# Side-chain swaps in a minibinder against a Patescibacteria transcriptional repressor

The starting design was an 88-residue minibinder that laid its β-strands against a transcriptional repressor from the Patescibacteria group, or possibly one domain of that protein.

Target sequence: MNKEELKNLIKEAGLRVTIHRLAVLLAVVKAKQPVTVYELTEILRKKENIDQATIYRNLSSLHIAGILRRLDFNHGHAHYELETGTASHQIVCGKCETIEKIEGVSIDNAIQKMIQKSKKFKNTTTHSIEVYGVCKACV

Starting binder sequence: GRTVTVPVEIEHRGRISRVRARVVRIGDLFAFRARLANGDVFRILRPVESDEPIQRALLRRPDGRTSTETVRLNLSDEAARALENLPR

Computed backbone of the complex, before any changes:
Amino acid sequence: MNKEELKNLIKEAGLRVTIHRLAVLLAVVKAKQPVTVYELTEILRKKENIDQATIYRNLSSLHIAGILRRLDFNHGHAHYELETGTASHQIVCGKCETIEKIEGVSIDNAIQKMIQKSKKFKNTTTHSIEVYGVCKACV
Amino acid sequence: GRTVTVPVEIEHRGRISRVRARVVRIGDLFAFRARLANGDVFRILRPVESDEPIQRALLRRPDGRTSTETVRLNLSDEAARALENLPR
């Protein structure tokens, strides 16, 4: 997605298009993987006069508006990525917090089997799946 | 950009709602907005090339609270064709 498309996404969500908000959103999209506030600060330090508090506030507003997905991991920092409406699954390194996004894997059949075994529930509304491992660099 | 309004079926927590949704195309995404009879508003971003009915959705309640929900979003063939005509 280019800058003009990202401006339109911000407008459609009912937010003002600001230089900082657009810069933050563009950096998240360019990363191609979920990113933290700290990683964004490194990316934006050289080209933008944006402090970390401003980056965090813009990530929060973009998340509340449904533009960014926030991924909360145990003992780790929140990660953000573009919300595309699709299910997304990640493997997280328990030592260095590196993340690998795994696409093309559906868990719907497993969820249906859970419902079939349930005595108390006929439906589910949402789910969250976190897979933890140790990456090759940390082994 | 150019918008259309199409009939959609939204299944959420076992309840099926048949409503009209406002849709705009933004790059490779469709942005849907659908208000239900109870005042709930769903906002859904869906990839243009996706036909997956199970979607993550932002639910905004009448009191202003929001949450991320999983819904089943279904379109008729006619509604899907109308979306194909939306300009990038």

Every structure and outcome described here came from a prediction model's view of the interface, and none from an experiment.

The binder's Ile26 rested against Glu5, Asn8, Leu9 and Glu12 on the target's first helix, with binder residues Val24, Arg43 and Leu45 covering the same helix. The binder's Arg22 and Arg33 formed salt bridges to the target's Glu12. Farther along, the binder's Pro47 and Arg56 met the target loop from Glu83 to Thr86, its Leu58 lay on the target's Ala65, and its Thr70 reached the target's Thr126. Each trial altered the current lead, initially this design, and was judged against it.

## Trial 1: Ile26 to tryptophan, Gln55 to serine

With tryptophan in place of Ile26 and serine in place of Gln55, predicted binding was greatly reduced. The tryptophan reached the target's Met1 and Glu5 but gave up Asn8, Leu9 and Glu12, while the serine only grazed the target's Thr84 and Gly85. The binder shifted, pulling its Val24 and Arg43 off the helix. An oversized ring could explain that, though the swaps were not tested separately.

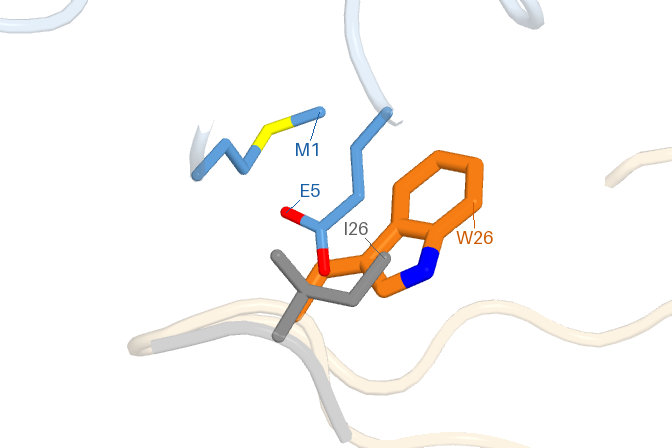
Tryptophan in place of Ile26 near the target's Met1 and Glu5, with the old binder laid onto the new pose; in the close-ups, old side chains are gray, new ones orange and target residues blue. Here and below, any dashes link polar atoms that lie close in one sampled model; the text counts only contacts that most of the models share.

## Trial 2: Ile26 to glutamate

Glutamate in place of Ile26 was strongly disfavored by the calculation, which could no longer place the binder reliably. Isoleucine had offered a hydrocarbon surface to the target's Leu9. A carboxylate there would probably be costly to bury and repelled by the target's Glu5 and Glu12.

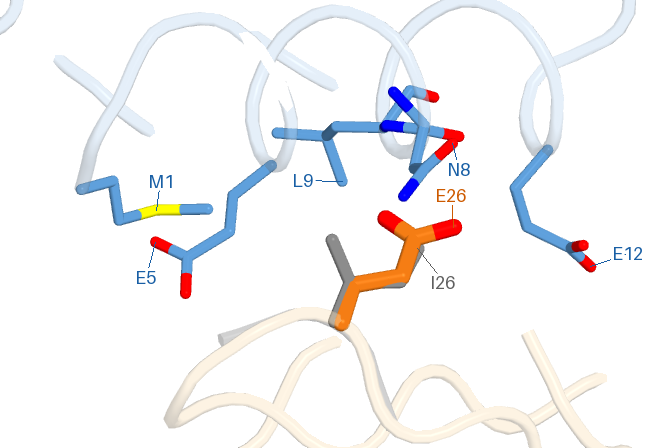
Glutamate in place of Ile26, laid onto the earlier pose beside the target's Glu5, Leu9 and Glu12.

## Trial 3: Thr70 to isoleucine

Isoleucine in place of Thr70 left predicted binding essentially unchanged. Both β-branched side chains leaned on the target's Thr126, so the hydroxyl seemed dispensable in this design. The current lead kept threonine.

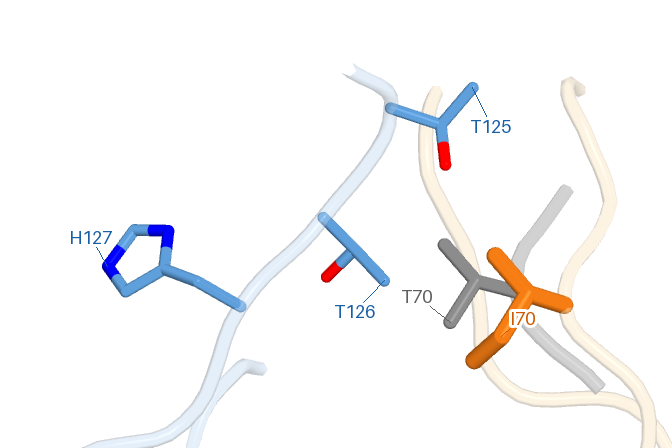
Isoleucine in place of Thr70, with the target's Thr125, Thr126 and His127.

## Trial 4: Glu69 to alanine

The variant with alanine in place of Glu69 was expected to be a much weaker binder. Neither residue made a lasting contact with the target, so the contacts did not explain the loss. Glutamate may have helped support the binder's own sixth strand.

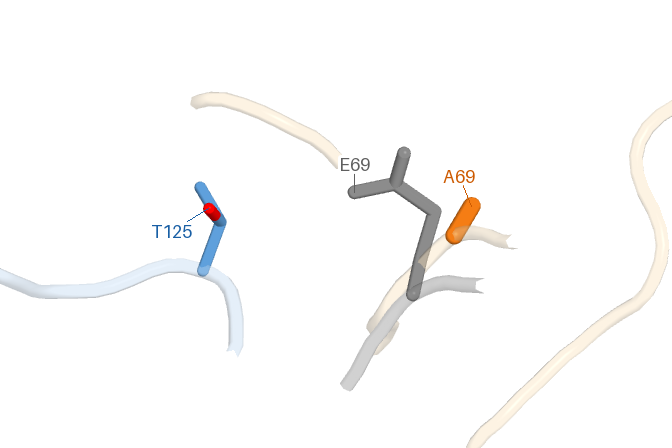
Alanine in place of Glu69, near the target's Thr125.

## Trial 5: Arg13 to alanine

Alanine in place of Arg13 improved predicted binding. The arginine, in a binder loop, had no persistent partner on the target, whereas the alanine brushed the target's Asn123, Thr124 and Thr125. The binder's Thr68 also gained a backbone hydrogen bond to the target's Thr126. Removing a long, charged side chain perhaps let that target loop settle closer. This variant became the current lead.

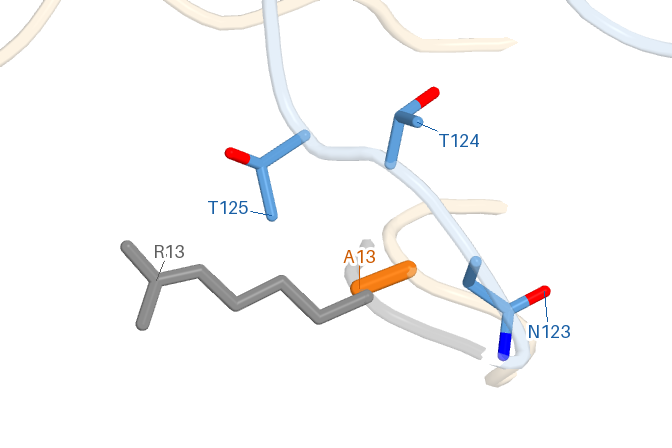
Alanine in place of Arg13, with the target's Asn123, Thr124 and Thr125.

## Trial 6: Leu45 to serine, Arg46 to histidine

Serine in place of Leu45, together with histidine in place of Arg46, made predicted binding far weaker. Leucine had spanned the target's Leu9 and Glu83. Serine hydrogen-bonded to the backbone of Glu83 and touched the target's Thr84, but let go of Leu9. Histidine, like the arginine, only skimmed Thr84. The lost nonpolar contact was a plausible cause, though the histidine may have contributed.

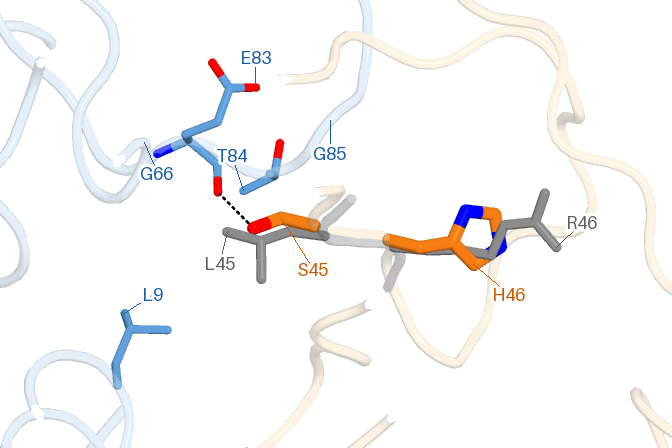
Serine in place of Leu45 and histidine in place of Arg46, with the target's Leu9, Glu83 and Thr84.

## Trial 7: Arg72 to glutamine

With glutamine in place of Arg72, predicted binding stayed about the same. A glancing contact with the target's Asp108 disappeared, and the binder's Leu45 picked up the target's Thr84. The positive charge was apparently not essential, but the current lead retained arginine.

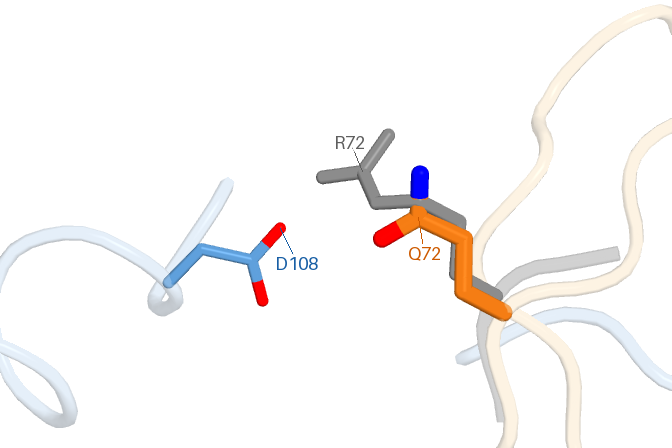
Glutamine in place of Arg72, near the target's Asp108.

## Trial 8: Ala80 to arginine

Arginine in place of Ala80 was neither favored nor disfavored by the calculation. This position lay on the binder's helix, where neither side chain engaged the target. The swap was not carried forward.

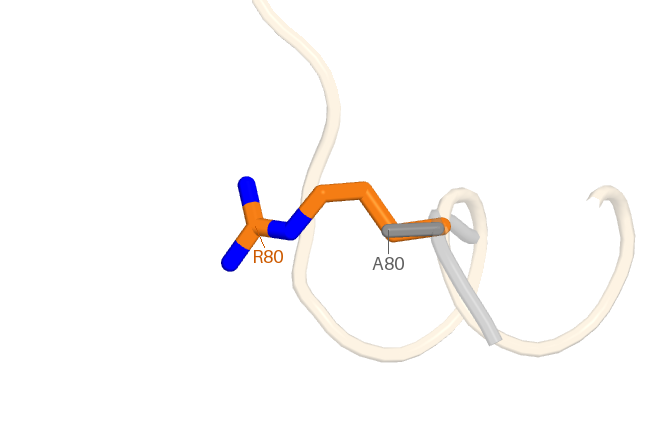
Arginine in place of Ala80, with no target residue near enough to be drawn.

## Trial 9: Ile26 to tyrosine

With tyrosine in place of Ile26, the binder was predicted to bind far more weakly. No dependable binding arrangement emerged. As with tryptophan, the shallow site around the target's Leu9 that had accommodated isoleucine probably had too little room for an aromatic ring.

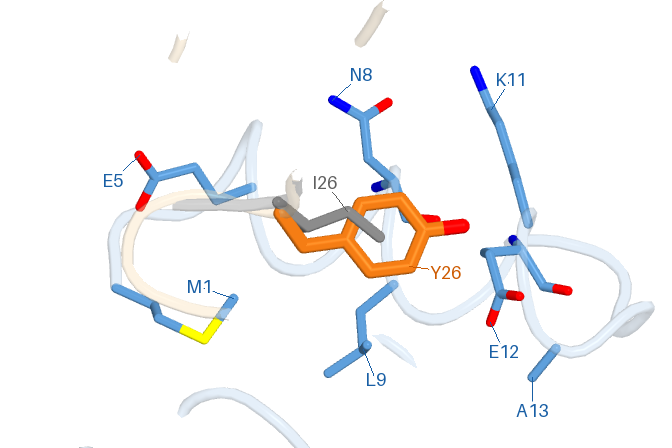
Tyrosine in place of Ile26, laid onto the earlier pose beside the target's Glu5, Asn8, Leu9 and Glu12.

## Trial 10: Thr68 to serine, Glu69 to methionine

Serine in place of Thr68 and methionine in place of Glu69 sharply reduced predicted binding. The backbone hydrogen bond from position 68 to the target's Thr126 faded to a faint contact. Methionine lay against the target's Thr125, which glutamate had only brushed, but the binder's Leu45 and Leu58 lost the target's Glu83 and Gly66, respectively. Serine favors strands less than threonine does, and removing Glu69 had already been costly, so either swap could have been responsible.

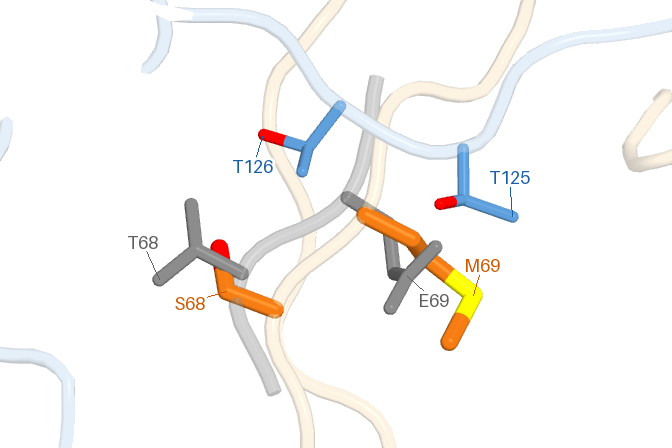
Serine in place of Thr68 and methionine in place of Glu69, with the target's Thr125 and Thr126.

## Trial 11: Ile26 to valine

Valine in place of Ile26 gave weaker predicted binding. It kept the target's Glu5, Asn8 and Leu9 and added Met1, but no longer reached Glu12. The penalty was milder than with the aromatic or acidic residues, suggesting that valine had suitable chemistry but, being one carbon smaller, filled the site less well.

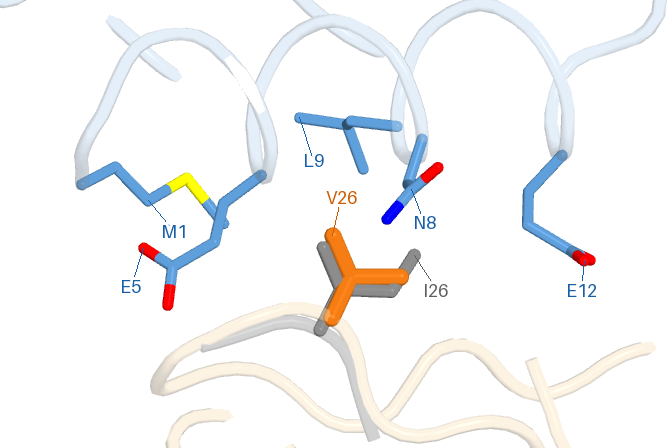
Valine in place of Ile26, with the target's Met1, Glu5, Asn8, Leu9 and Glu12.

## Trial 12: Leu45 to tyrosine

The calculation heavily disfavored tyrosine in place of Leu45. It found no convincing way to seat the binder. Leucine had fitted between the target's Leu9 and Glu83, a space likely too confined for a rigid phenol ring.

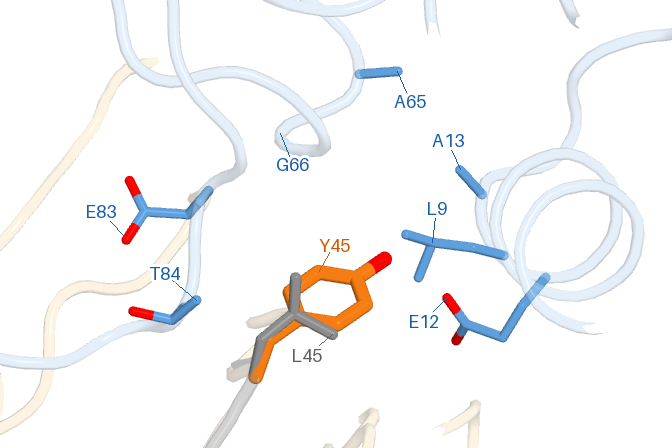
Tyrosine in place of Leu45, laid onto the earlier pose among the target's Leu9, Ala13, Ala65 and Glu83.

## Trial 13: Gly27 to alanine

Alanine in place of Gly27 was expected to make a weaker binder. Glycine had just grazed the target's Glu5, while alanine pressed against both Glu5 and Met1, so the contacts showed no obvious loss. This binder loop may have needed a backbone conformation that glycine adopts more easily.

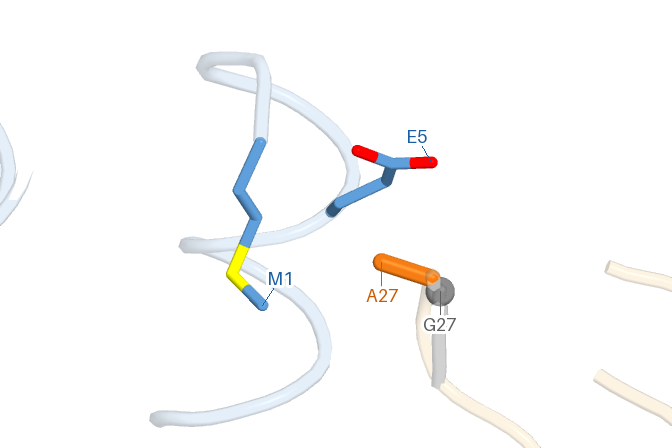
Alanine in place of Gly27, with the target's Met1 and Glu5.

## Trial 14: Arg33 to alanine, Arg56 to leucine

With alanine in place of Arg33 and leucine in place of Arg56, predicted binding was much weaker. The binder's position became uncertain. Arg33 had formed a salt bridge to the target's Glu12. Arg56, despite sitting near the target's positively charged Arg69, had formed another to the target's Glu83, along with a main-chain hydrogen bond to Gly85. Neither replacement could pair with an acid, though the cost of each swap could not be separated.

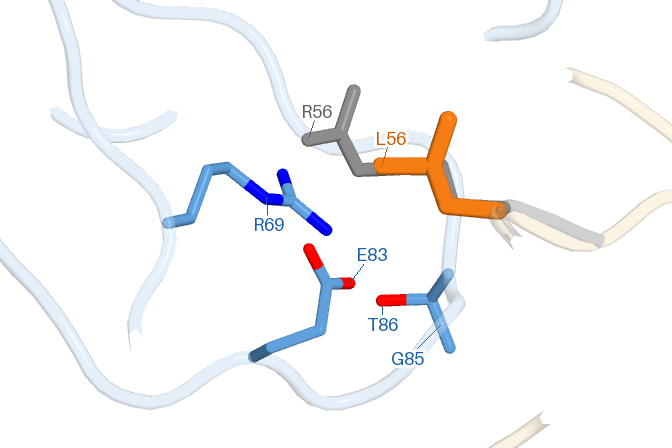
Leucine in place of Arg56, laid onto the earlier pose beside the target's Arg69, Glu83 and Gly85.

## Trial 15: Ala31 to arginine, Leu45 to isoleucine

Arginine in place of Ala31, combined with isoleucine in place of Leu45, was strongly disfavored by the calculation. The arginine lay across the target's Leu9 and formed a salt bridge to Glu12, which alanine had scarcely reached. Isoleucine left Leu9 and lay along the target's Glu83 to Gly85. The binder's Arg43 came off the target's Glu12 and Ala13, and its Leu58 off the target's Ala65. Either the added bulk or the altered branching may have disturbed more than the salt bridge repaid.

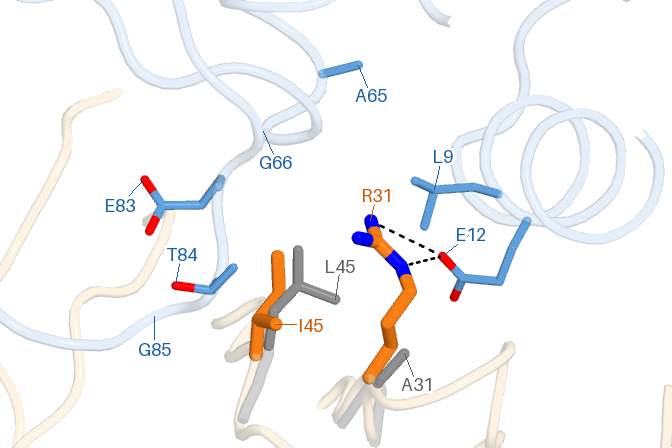
Arginine in place of Ala31 and isoleucine in place of Leu45, with the target's Leu9, Glu12, Glu83 and Thr84.

## Trial 16: Arg72 to leucine

The variant with leucine in place of Arg72 was predicted to bind much more weakly. It lost the slight contact with the target's Asp108, and the binder's Leu29 left the target's Thr84. Glutamine had given up Asp108 without penalty, so that contact did not account for the result. The position may simply have preferred a polar side chain.

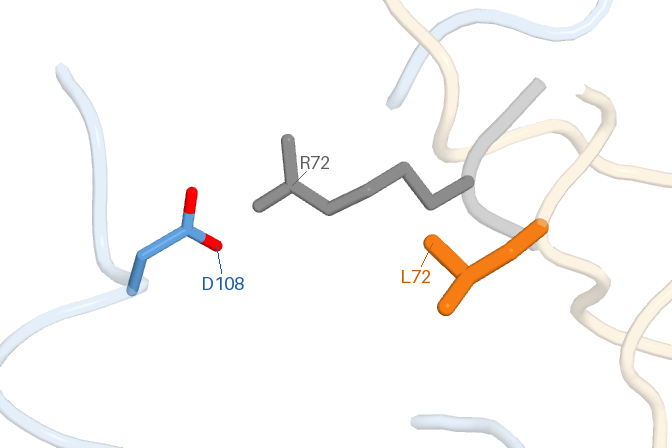
Leucine in place of Arg72, near the target's Asp108.

## Trial 17: Arg43 to phenylalanine, Thr68 to histidine

With phenylalanine in place of Arg43 and histidine in place of Thr68, predicted binding was stronger. Phenylalanine traded arginine's hydrogen bond to the backbone of the target's Glu12 for packing against both Glu12 and Ala13, where a small side chain plausibly left room for a ring. Histidine kept the backbone hydrogen bond to the target's Thr126 and also reached the target's His63, resting on it and hydrogen-bonding to its backbone.

Elsewhere, the binder's His12 and Thr70 met the target's Thr125 and His127, respectively, and the binder's Arg22 regained its salt bridge to the target's Glu12. Neither swap could be credited alone, and both entered the current lead.

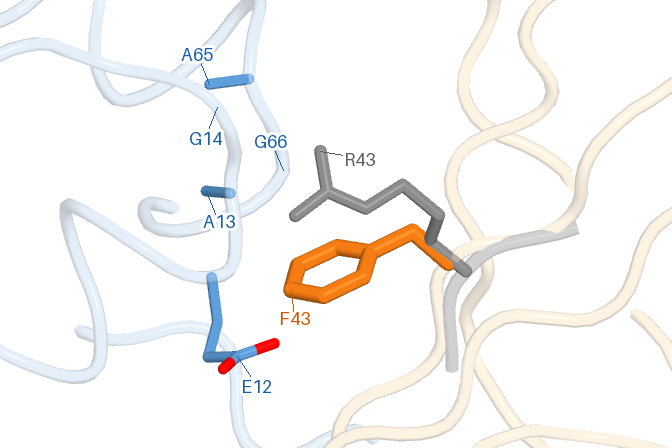
Phenylalanine in place of Arg43, with the target's Glu12, Ala13 and Ala65.

## Trial 18: Thr66 to asparagine

Predicted binding was about the same with asparagine in place of Thr66. A light touch on the target's Ile64 became a hydrogen bond to its backbone, which may have done little more than replace a bond to water. The current lead kept threonine.

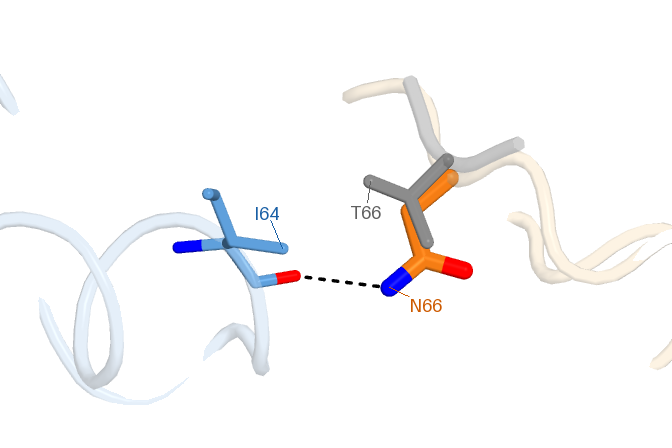
Asparagine in place of Thr66, with the target's Ile64.

## Trial 19: Gln55 to leucine

Leucine in place of Gln55 was expected to make a stronger binder. Glutamine had hardly met the target's Gly85, whereas leucine settled against both Gly85 and Thr86. A nonpolar side chain probably suited the exposed glycine backbone and threonine methyl group. The binder's Ile26 also reached the target's Met1, and its Thr70 gained a hydrogen bond to the target's Thr126. The swap was kept.

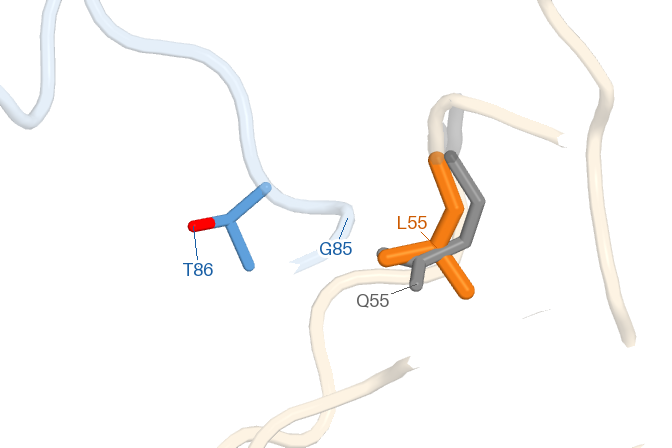
Leucine in place of Gln55, with the target's Gly85 and Thr86.

## The final design

The best design carried alanine in place of Arg13, phenylalanine in place of Arg43, leucine in place of Gln55 and histidine in place of Thr68. It was predicted to bind far more tightly than the starting design, and its interface was modelled with confidence.

Final binder sequence: GRTVTVPVEIEHAGRISRVRARVVRIGDLFAFRARLANGDVFFILRPVESDEPILRALLRRPDGRTSHETVRLNLSDEAARALENLPR

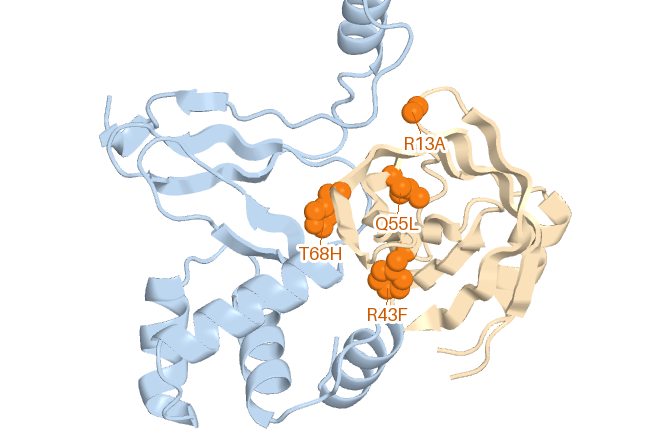
The whole final complex, with the target pale blue, the binder pale orange and the side chains that differ from the start as orange spheres.

## What this target wants from a binder

The predictions favored closely fitted aliphatic side chains around the target's Leu9: isoleucine at binder position 26 and leucine at 45. Tyrosine at either position, or glutamate at 26, was heavily penalized, and even valine at 26 fell short. The target's acids were met by arginines, with binder residues 22 and 33 at Glu12 and 56 at Glu83. Removing Arg33 and Arg56 together was strongly disfavored.

Around that core, the calculation favored leucine at binder position 55 against the target's Gly85 and Thr86, and a small alanine at 13 beside the target's Asn123 to Thr125. It also favored, as a pair, phenylalanine at 43 over the target's Ala13 and histidine at 68 between the target's His63 and Thr126.

The predictions argued for keeping the binder's Gly27 and Glu69 and a polar residue at 72, although these had little contact with the target. They gave no reward for new hydrogen bonds or salt bridges in variants that lost the leucine's contact with the target's Leu9.